# Designing a minibinder for an Enterococcus DUF1643 protein

The target is a DUF1643 domain-containing protein from Enterococcus, and the sequence used here may be just one domain of it.

Target sequence: MIEKELVTTQTEVWRDPHHTHRYVFKRQWTIKGKEAEEKLAVVITIRPTDTEPFTNDLSMLLIEKNIRQLGFTGFIAVNLFSYTKAKSPRVF

The site is a largely hydrophobic surface built from the target's strands, with neighbouring loops and a helical stretch. The binder is a 76-residue minibinder.

Starting design: MRFKLVNKPLKDNKSDIRIPIETPDFPDKYVRIQRIDGKLKIEIEDENGESVTIAIVVEVGEGTDLEVLVADDILN

Co-folded model of the target and the binder:
């Protein structure tokens, strides 16, 4: 027996026009036929790896996996610092 | 990566929490999270309670069920 499951995700990224600073990454999901009341996690992280809504970032994938396993319907990731290329905490 | 539940639900117009940052790069700093009128305000404060970053303000709705999770490497 083969099951199908349709999942709709929405991603919203707040970034600067030059794509060097990410401020907010929000992602929400809805499973068709299994809609749940909205429950969001506010996730605090140190620094973004990129500014793109289509993430290849392993950290964001692990965050999403953990948030889904905890029963949330989405998350809002906020970084302590917004600049994606800094190696020092002094660069915001 | 593991997360710790820092607080139970963030209730609109009731939540104002401070979470210590205990990494080597940020000694004696705190994440302050407030929820007021359907918005989250997030900033970093020093040990004197003075903000050291520009606050990030996120629209979240007045009744949305929210909880705060922090990565283990920020708490340790």
């Amino acid at each position: 027996m083969i099951e199908k499951e349709l999942v709709t995700t929405q991603t919203e990224v707040w970034r600067d026009p030059h794509h060097t600073h990410r401020y907010v990454f929000k992602r929400q999901w809805t499973i068709k036929g299994k809609e749940a009341e909205e429950k969001l996690a506010v996730v605090i992280t140190i620094r973004p790896t990129d500014t793109e809504p289509f993430t290849n970032d392993l950290s964001m994938l692990l965050i999403e996996k953990n948030i889904r396993q905890l029963g949330f319907t989405g998350f809002i990731a906020v970084n302590l610092f917004s600049y994606t290329k800094a190696k020092s905490p002094r660069v915001f | 990566m593991r997360f710790k539940l820092v607080n139970k639900p963030l209730k609109d117009n009731k939540s104002d929490i401070r979470i210590p940052i205990e990494t080597p790069d940020f000694p004696d700093k705190y994440v302050r999270i407030q929820r007021i009128d359907g918005k989250l305000k997030i900033e970093i404060e020093d040990e004197n309670g003075e903000s050291v970053t520009i606050a990030i303000v996120v629209e979240v709705g007045e009744g949305t069920d929210l909880e705060v999770l922090v990565a283990d490497d920020i708490l340790n």

All structures and changes in binding described here come from computation, with none measured in an experiment. Each candidate is made from the best design so far, the incumbent, and compared with it. Replacements are always in the binder.

## Candidate 1

What happens when Phe3 goes to Trp and Leu66 to Trp, in the binder's first and sixth strands?

Predicted affinity falls sharply, and the incumbent stays. Phe3 lay against the target's Val43, Ile63 and Asn66, and Leu66 against its Leu40. The candidate cannot be placed reliably on the target. The bulky indoles may crowd the interface, but neither can be singled out.

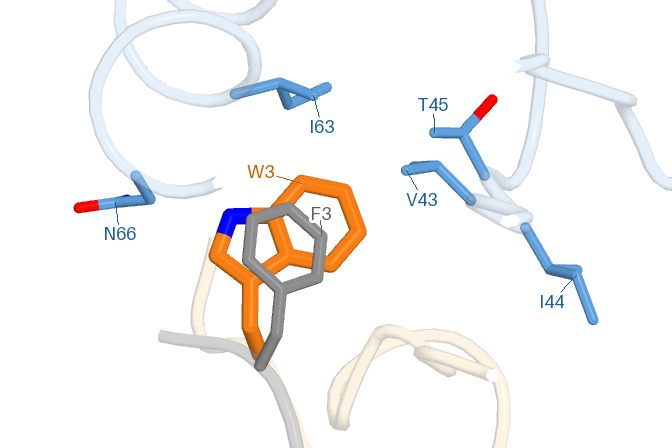
Phe3 to Trp near the target's Val43, Ile44, Thr45, Ile63 and Asn66; in close-ups, the old side chain is gray, the new one orange and target residues blue. Here and below, any dashes link polar atoms that lie close in one sampled model; the text goes by what most predictions agree on, which may be fewer bonds.

## Candidate 2

How does Phe26 to Leu, in a binder loop, affect the complex?

It is predicted to stabilize the complex, and Leu26 is carried forward. Phe26 touched the target's Phe81 and Pro89, while leucine keeps only Phe81. Binder Phe3 also leaves target Asn66, and binder Ile44 leaves target Phe81. These losses do not explain the gain, though a smaller hydrophobic side chain may fit more easily.

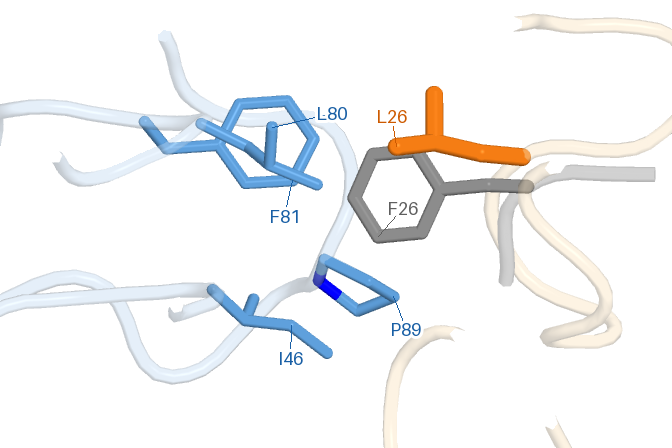
Phe26 to Leu, with the target's Ile46, Leu80, Phe81 and Pro89.

## Candidate 3

What follows from Asp25 to Glu in that loop, with Val57 to Glu in the fifth strand?

Predicted affinity holds about level, so neither is kept. The longer Glu25 retains the target's Pro89 and reaches its Phe81, and binder Leu26 picks up target Phe92. Position 57 only grazes the target's Trp14 either way. Added contacts need not bring a predicted gain.

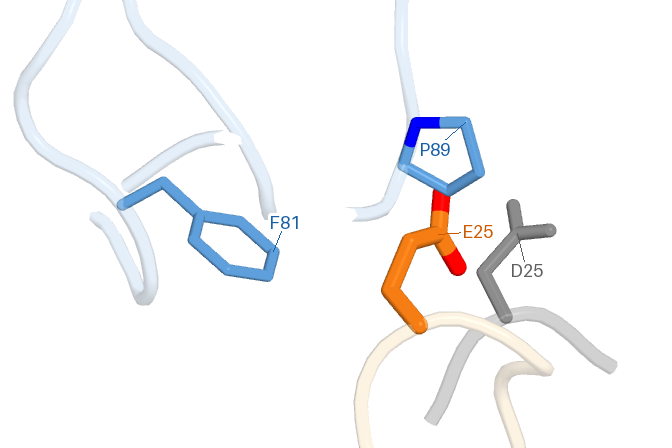
Asp25 to Glu beside the target's Phe81 and Pro89.

## Candidate 4

How does the binder fare with Phe3 to Gln and Leu66 to Ile?

The modelled interface deteriorates, and both are dropped. Gln3 keeps the target's Ile63 but loses its Val43. Where Leu66 rested on the target's Leu40, isoleucine merely brushes Leu40 and Val42, and binder Ile74 also loses target Leu80. A polar amide and altered branching could each loosen hydrophobic packing.

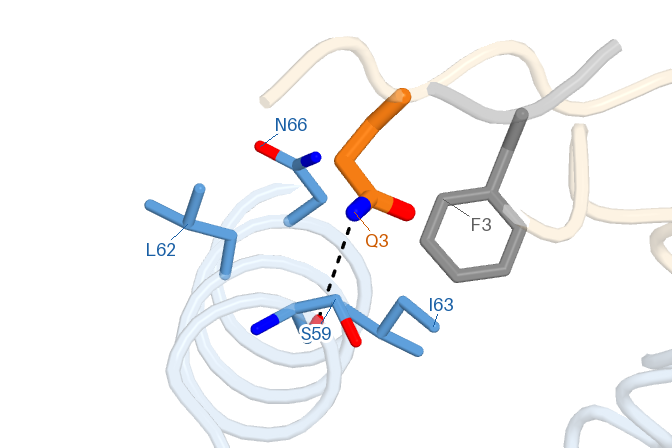
Phe3 to Gln near the target's Ser59, Leu62, Ile63 and Asn66, with the old binder laid onto the new pose.

## Candidate 5

What does Phe3 to Tyr do on its own?

The result is a predicted loss, so Phe3 stays. Tyrosine gives up the target's Val43 and Ile63 and lies against its Asn66 instead. Since only a hydroxyl is added, this patch appears to prefer a wholly nonpolar ring of phenylalanine's size.

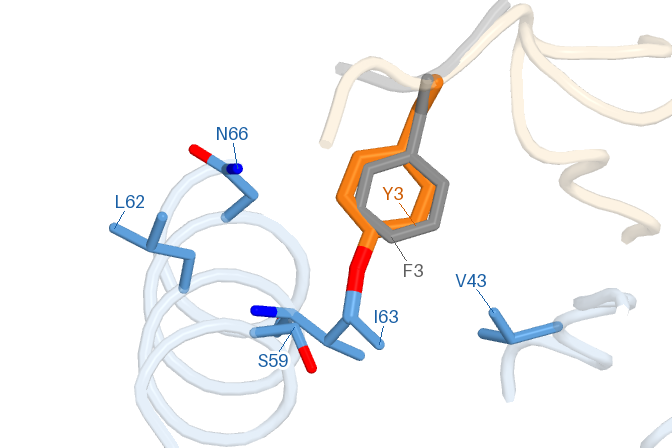
Phe3 to Tyr among the target's Val43, Ser59, Leu62, Ile63 and Asn66.

## Candidate 6

What is the effect of Leu26 to Lys?

This replacement is predicted to destabilize the complex and is discarded. Leucine leaned on the target's Phe81, whereas lysine finds no lasting partner, and neighbouring binder Asp25 loses target Pro89. A charged tip probably favors solvent over this nonpolar surface, loosening the loop.

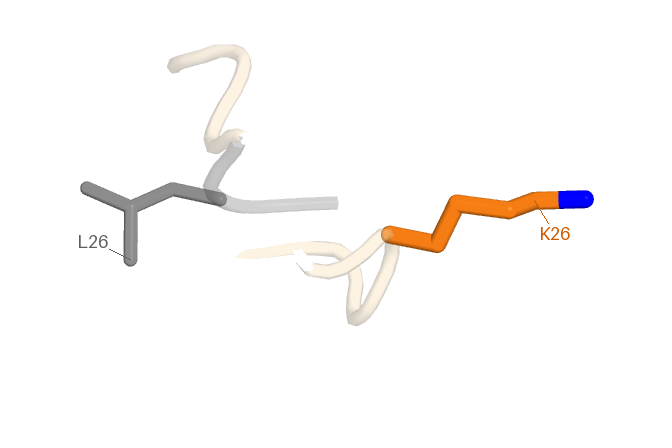
Leu26 to Lys, with the old binder laid onto the new pose and no target residue close enough to be drawn.

## Candidate 7

What comes of two loop replacements, Ile21 to Leu and Asp73 to Lys?

Predicted affinity falls, leaving the incumbent in place. Leu21 only skims the target's Leu80, which isoleucine sat against, and Lys73 loses the contact aspartate had with target Ile46. Despite small contact gains elsewhere, binder Val70 and Ile74 both leave target Ile44. Either the new shape or the reversed charge could be responsible.

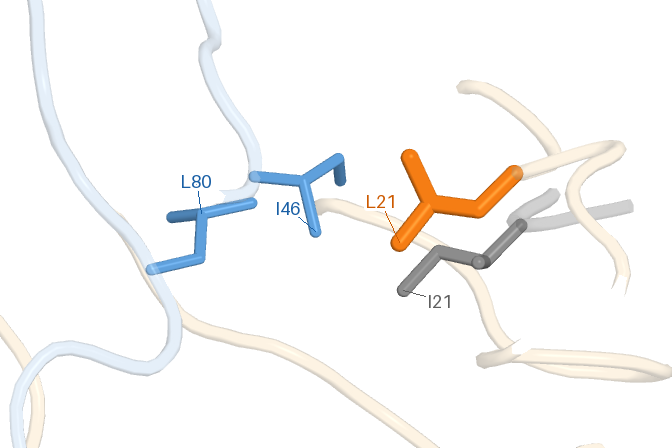
Ile21 to Leu near the target's Ile46 and Leu80.

## Candidate 8

What happens with Leu10 to Gln, Leu69 to Tyr and Ile74 to Ser together?

The predicted loss is large, and none is retained. Binder Leu10 hardly met the target's Val42. Leu69, in the sixth strand, touched target Ala41, Ile67 and Phe72, while Ile74, in the following loop, covered target Ile44, Thr45, Ile46 and Leu80. No dependable pose emerges afterwards. Adding polarity at these hydrophobic contacts is a plausible cause, though the effects cannot be separated.

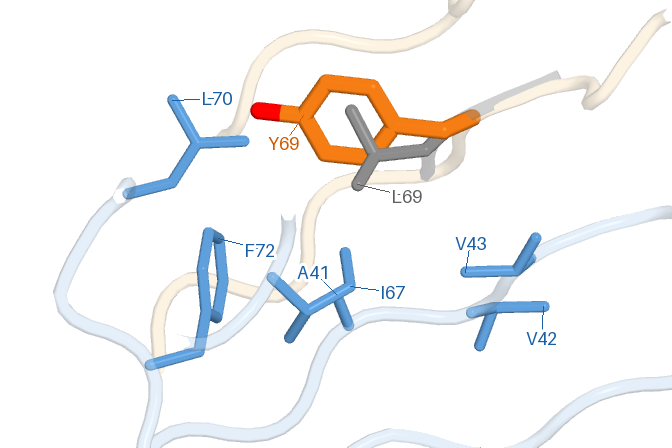
Leu69 to Tyr, with the target's Ala41, Val42, Val43, Ile67, Leu70 and Phe72.

## Candidate 9

How do Ile44 to Tyr, in the binder's fourth strand, and Ile74 to Asn play out?

They are predicted to destabilize the complex, so the incumbent remains. Tyr44 touches the target's Leu80 just as isoleucine did. Asn74, however, trades a broad hydrophobic footprint for a glancing touch on target Ile46, and binder Leu26 loses target Phe81. The lost packing suggests position 74 matters, without clearing Tyr44.

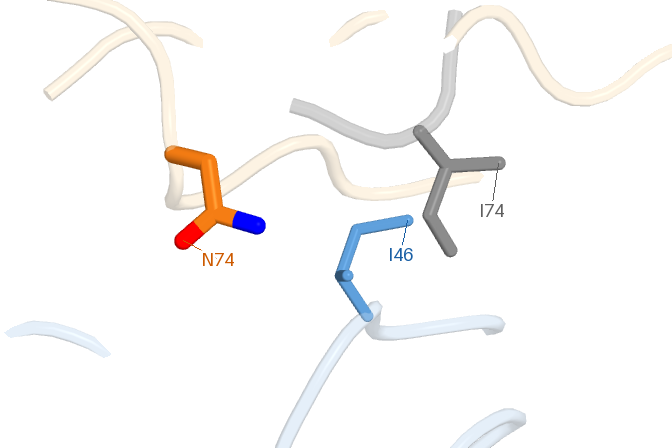
Ile74 to Asn beside the target's Ile46, with the old binder laid onto the new pose.

## Candidate 10

What does Leu40 to Met do in the binder's fourth strand?

Predicted affinity drops, and leucine is kept. Methionine preserves the contact with the target's Val42 and extends to its Ile76, but binder Ile56 loses target Tyr23. The longer, more flexible chain may disturb nearby packing more than its extra reach repays.

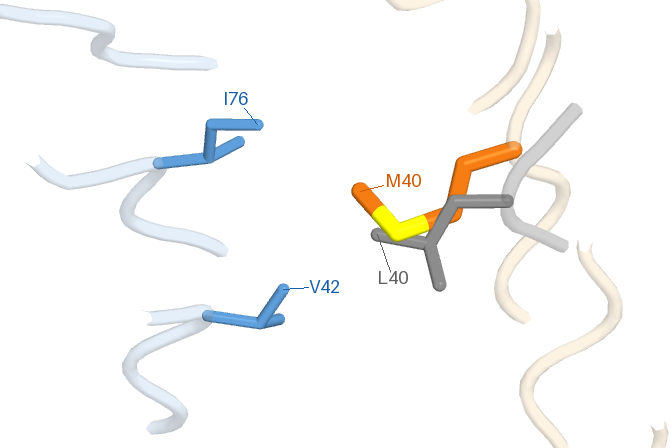
Leu40 to Met, with the target's Val42 and Ile76.

## Candidate 11

What results from combining Ile21 to Met, Leu26 to Glu and Val68 to Ala?

The modelled interface deteriorates severely, and the candidate is set aside. Ile21 and Leu26 had met the target's Leu80 and Phe81 respectively, while Val68, in the sixth strand, grazed its Val42 and Ile44. The new placement is too uncertain to read. A charge at 26 may hurt, as lysine suggested, but the other replacements could contribute.

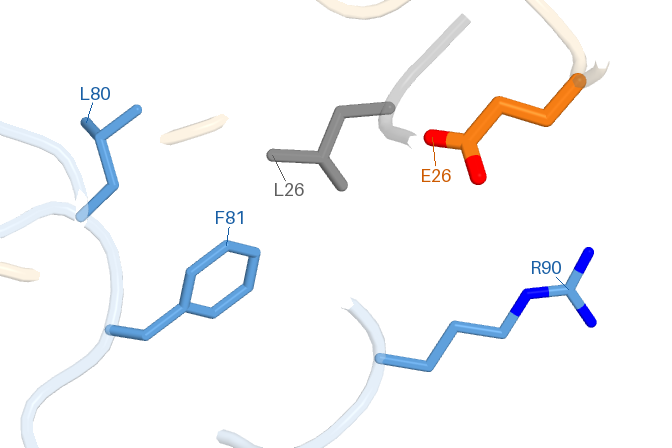
Leu26 to Glu near the target's Leu80, Phe81 and Arg90, with the candidate laid onto the earlier design's pose.

## Candidate 12

Where do Ile21 to Gln, Ile42 to Val and Leu66 to Ser lead?

They bring a steep predicted loss, and the incumbent stands. The original side chains met the target's Leu80, Val78 and Leu40 respectively, and without them no trustworthy pose is found. Each replacement is smaller or more polar, so hydrophobic cover is probably lost across the site.

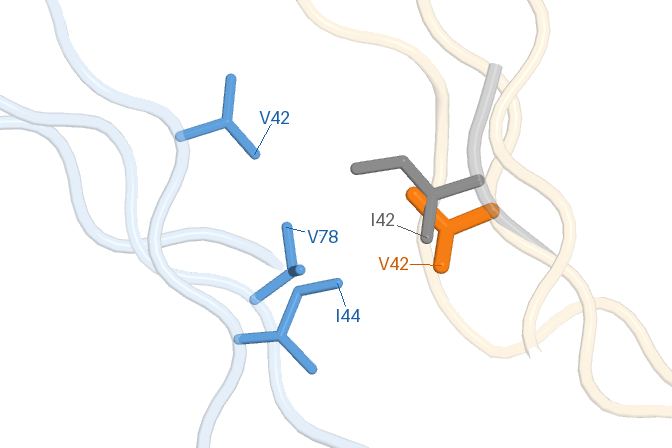
Binder Ile42 to Val, with the target's Val42, Ile44 and Val78.

## Candidate 13

What happens when Asp25 to Glu is paired with Ala71 to Asp, in the sixth strand?

Predicted affinity rises, and both enter the incumbent. Position 25 still touches the target's Pro89. Asp71 keeps the backbone hydrogen bond to target Ile44 but loses alanine's contact with Thr45, which binder Phe3 now reaches. Binder Leu69 and Asp73 lose target Ile67 and Ile46 respectively. The contacts offer no clear explanation, and neither replacement is tested alone.

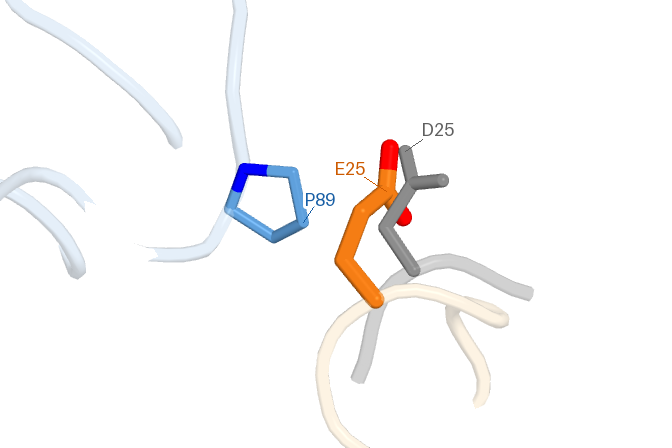
Asp25 to Glu beside the target's Pro89.

## Candidate 14

How does the complex respond to Thr23 to His and Ile54 to Pro, both in loops, with Leu69 to Phe?

The modelled interface improves, and all three are carried forward. Thr23 had no stable partner, but histidine meets the target's Ile46 and Phe81. Position 54 makes no lasting contact either way. Phe69 retains the backbone bonds to target Val42 and Ile44 and spreads from Phe72 onto Ala41, Ile67 and Leu70. Both rings plausibly fill open surface, though the credit cannot be divided.

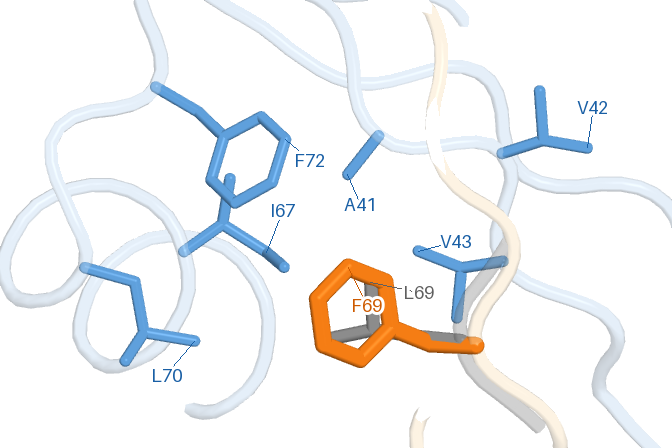
Leu69 to Phe among the target's Ala41, Val42, Val43, Ile67, Leu70 and Phe72.

## Candidate 15

What do Leu26 to Pro and Asp71 to Glu do together?

They are predicted to destabilize the complex greatly and are rejected. In the incumbent, Leu26 nestles against the target's Leu80, Phe81 and Phe92; proline holds none of them. Binder Glu25 also loses a salt bridge to target Arg47. Glu71 stays bonded to target Ile44 and swaps packing against Ile46 for a hydrogen bond to its backbone. Proline's rigid ring may distort the loop, although this is not isolated.

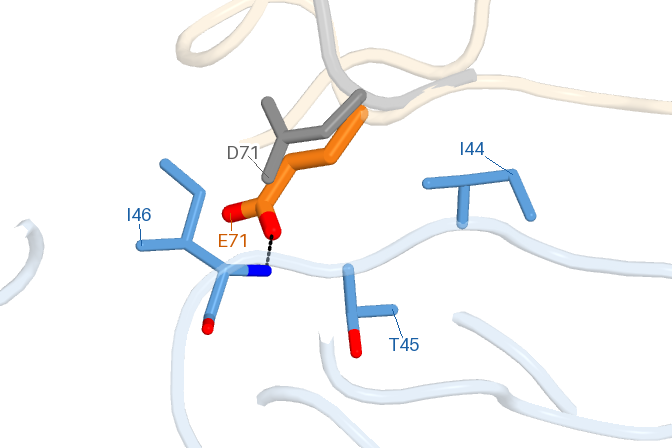
Asp71 to Glu along the target's Ile44, Thr45 and Ile46.

## Candidate 16

What is the outcome of Val57 to Met, Thr64 to Val and Ile74 to Leu?

Predicted affinity declines, so the incumbent is unchanged. Position 57 still only brushes the target's Trp14. Val64, in the loop before the sixth strand, stays against target Glu38 and Leu40 but lacks the hydroxyl to hydrogen-bond with Glu38. Leu74 loses target Thr45 while keeping Ile44, Ile46 and Leu80. The missing bond and altered shape may both count.

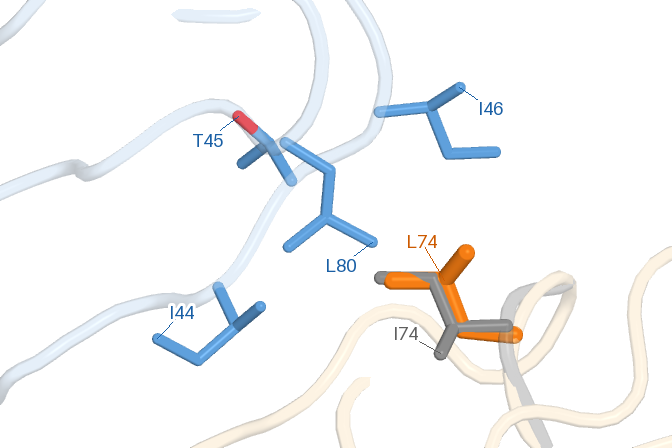
Ile74 to Leu, with the target's Ile44, Thr45, Ile46 and Leu80.

## Candidate 17

What does Thr53 to Met do in a binder loop?

The modelled interface is essentially unchanged, and threonine stays. In the incumbent it has no persistent target contact, and methionine only just reaches the target's Leu80. So light a touch probably buries too little surface to matter.

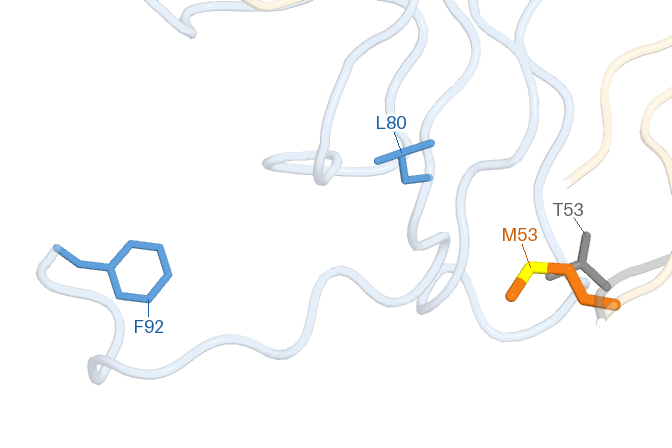
Binder Thr53 to Met near the target's Leu80 and Phe92.

## Candidate 18

How does the binder fare with Phe3 to Gly, Leu40 to Met and Thr64 to Ser?

Predicted affinity plunges, and none is adopted. Gly3 gives up the target's Val43, Thr45 and Ile63, making only a backbone hydrogen bond to its Asn66. Met40 keeps target Val42, but Ser64 loses target Glu38 and Leu40. Binder Asp65 and Leu66 also let go of target Leu40, suggesting that this end of the strand peels away. Met40 was already unfavorable alone, and the others probably compound it.

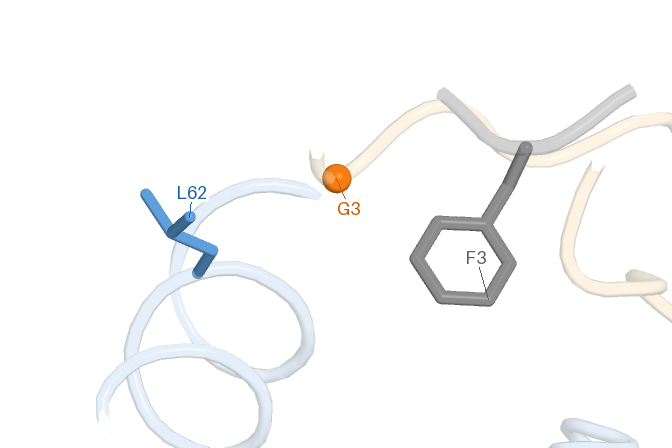
Phe3 to Gly near the target's Leu62, with the old binder laid onto the new pose.

## Candidate 19

What changes with Asp65 to Ser, in the sixth strand?

Predicted affinity is about the same, so aspartate remains. Serine likewise lies against the target's Lys39 and keeps the backbone hydrogen bond to its Leu40. The position seems to work mainly through its backbone, with little need for charge.

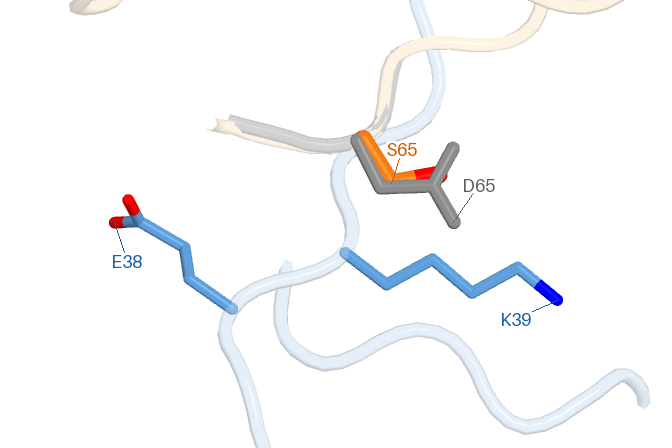
Asp65 to Ser beside the target's Glu38 and Lys39.

## The resulting design

The best design overall is candidate 14, which carries Thr23 to His, Asp25 to Glu, Phe26 to Leu, Ile54 to Pro, Leu69 to Phe and Ala71 to Asp. Its interface is modelled with confidence, and its predicted gain over the start is large.

Final sequence: MRFKLVNKPLKDNKSDIRIPIEHPELPDKYVRIQRIDGKLKIEIEDENGESVTPAIVVEVGEGTDLEVFVDDDILN

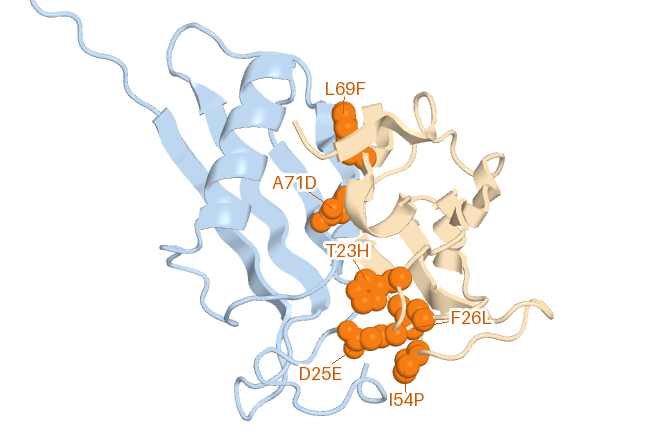
The whole final complex, with the target pale blue, the binder pale orange and side chains that differ from the start as orange spheres.

## What this target wants

The predictions favor a binder strand paired with the target's Leu40, Val42 and Ile44, through the backbones of binder residues 65, 67, 69 and 71. Polar links accompany it: binder Thr64 to target Glu38, Glu67 to target Lys39 and, from a separate loop, Glu25 to target Arg47.

Around that strand, they favor closely fitted hydrophobic side chains. The clearest cases are binder Phe3 against target Val43 and Ile63, Leu26 against target Leu80 and Phe81, and Leu40 against target Val42. Evidence from combined replacements also supports binder Phe69 by the target's Ile67 and Leu70, His23 by its Ile46 and Phe81, isoleucines at 21, 42 and 74, and leucine at 66. Binder positions 53 and 65 tolerate the replacements tried.

The predictions argue against tyrosine at binder position 3, lysine at 26 and methionine at 40. Less directly, they discourage other departures from Phe3, glutamate or proline at 26, polar side chains at 74, and giving up Thr64.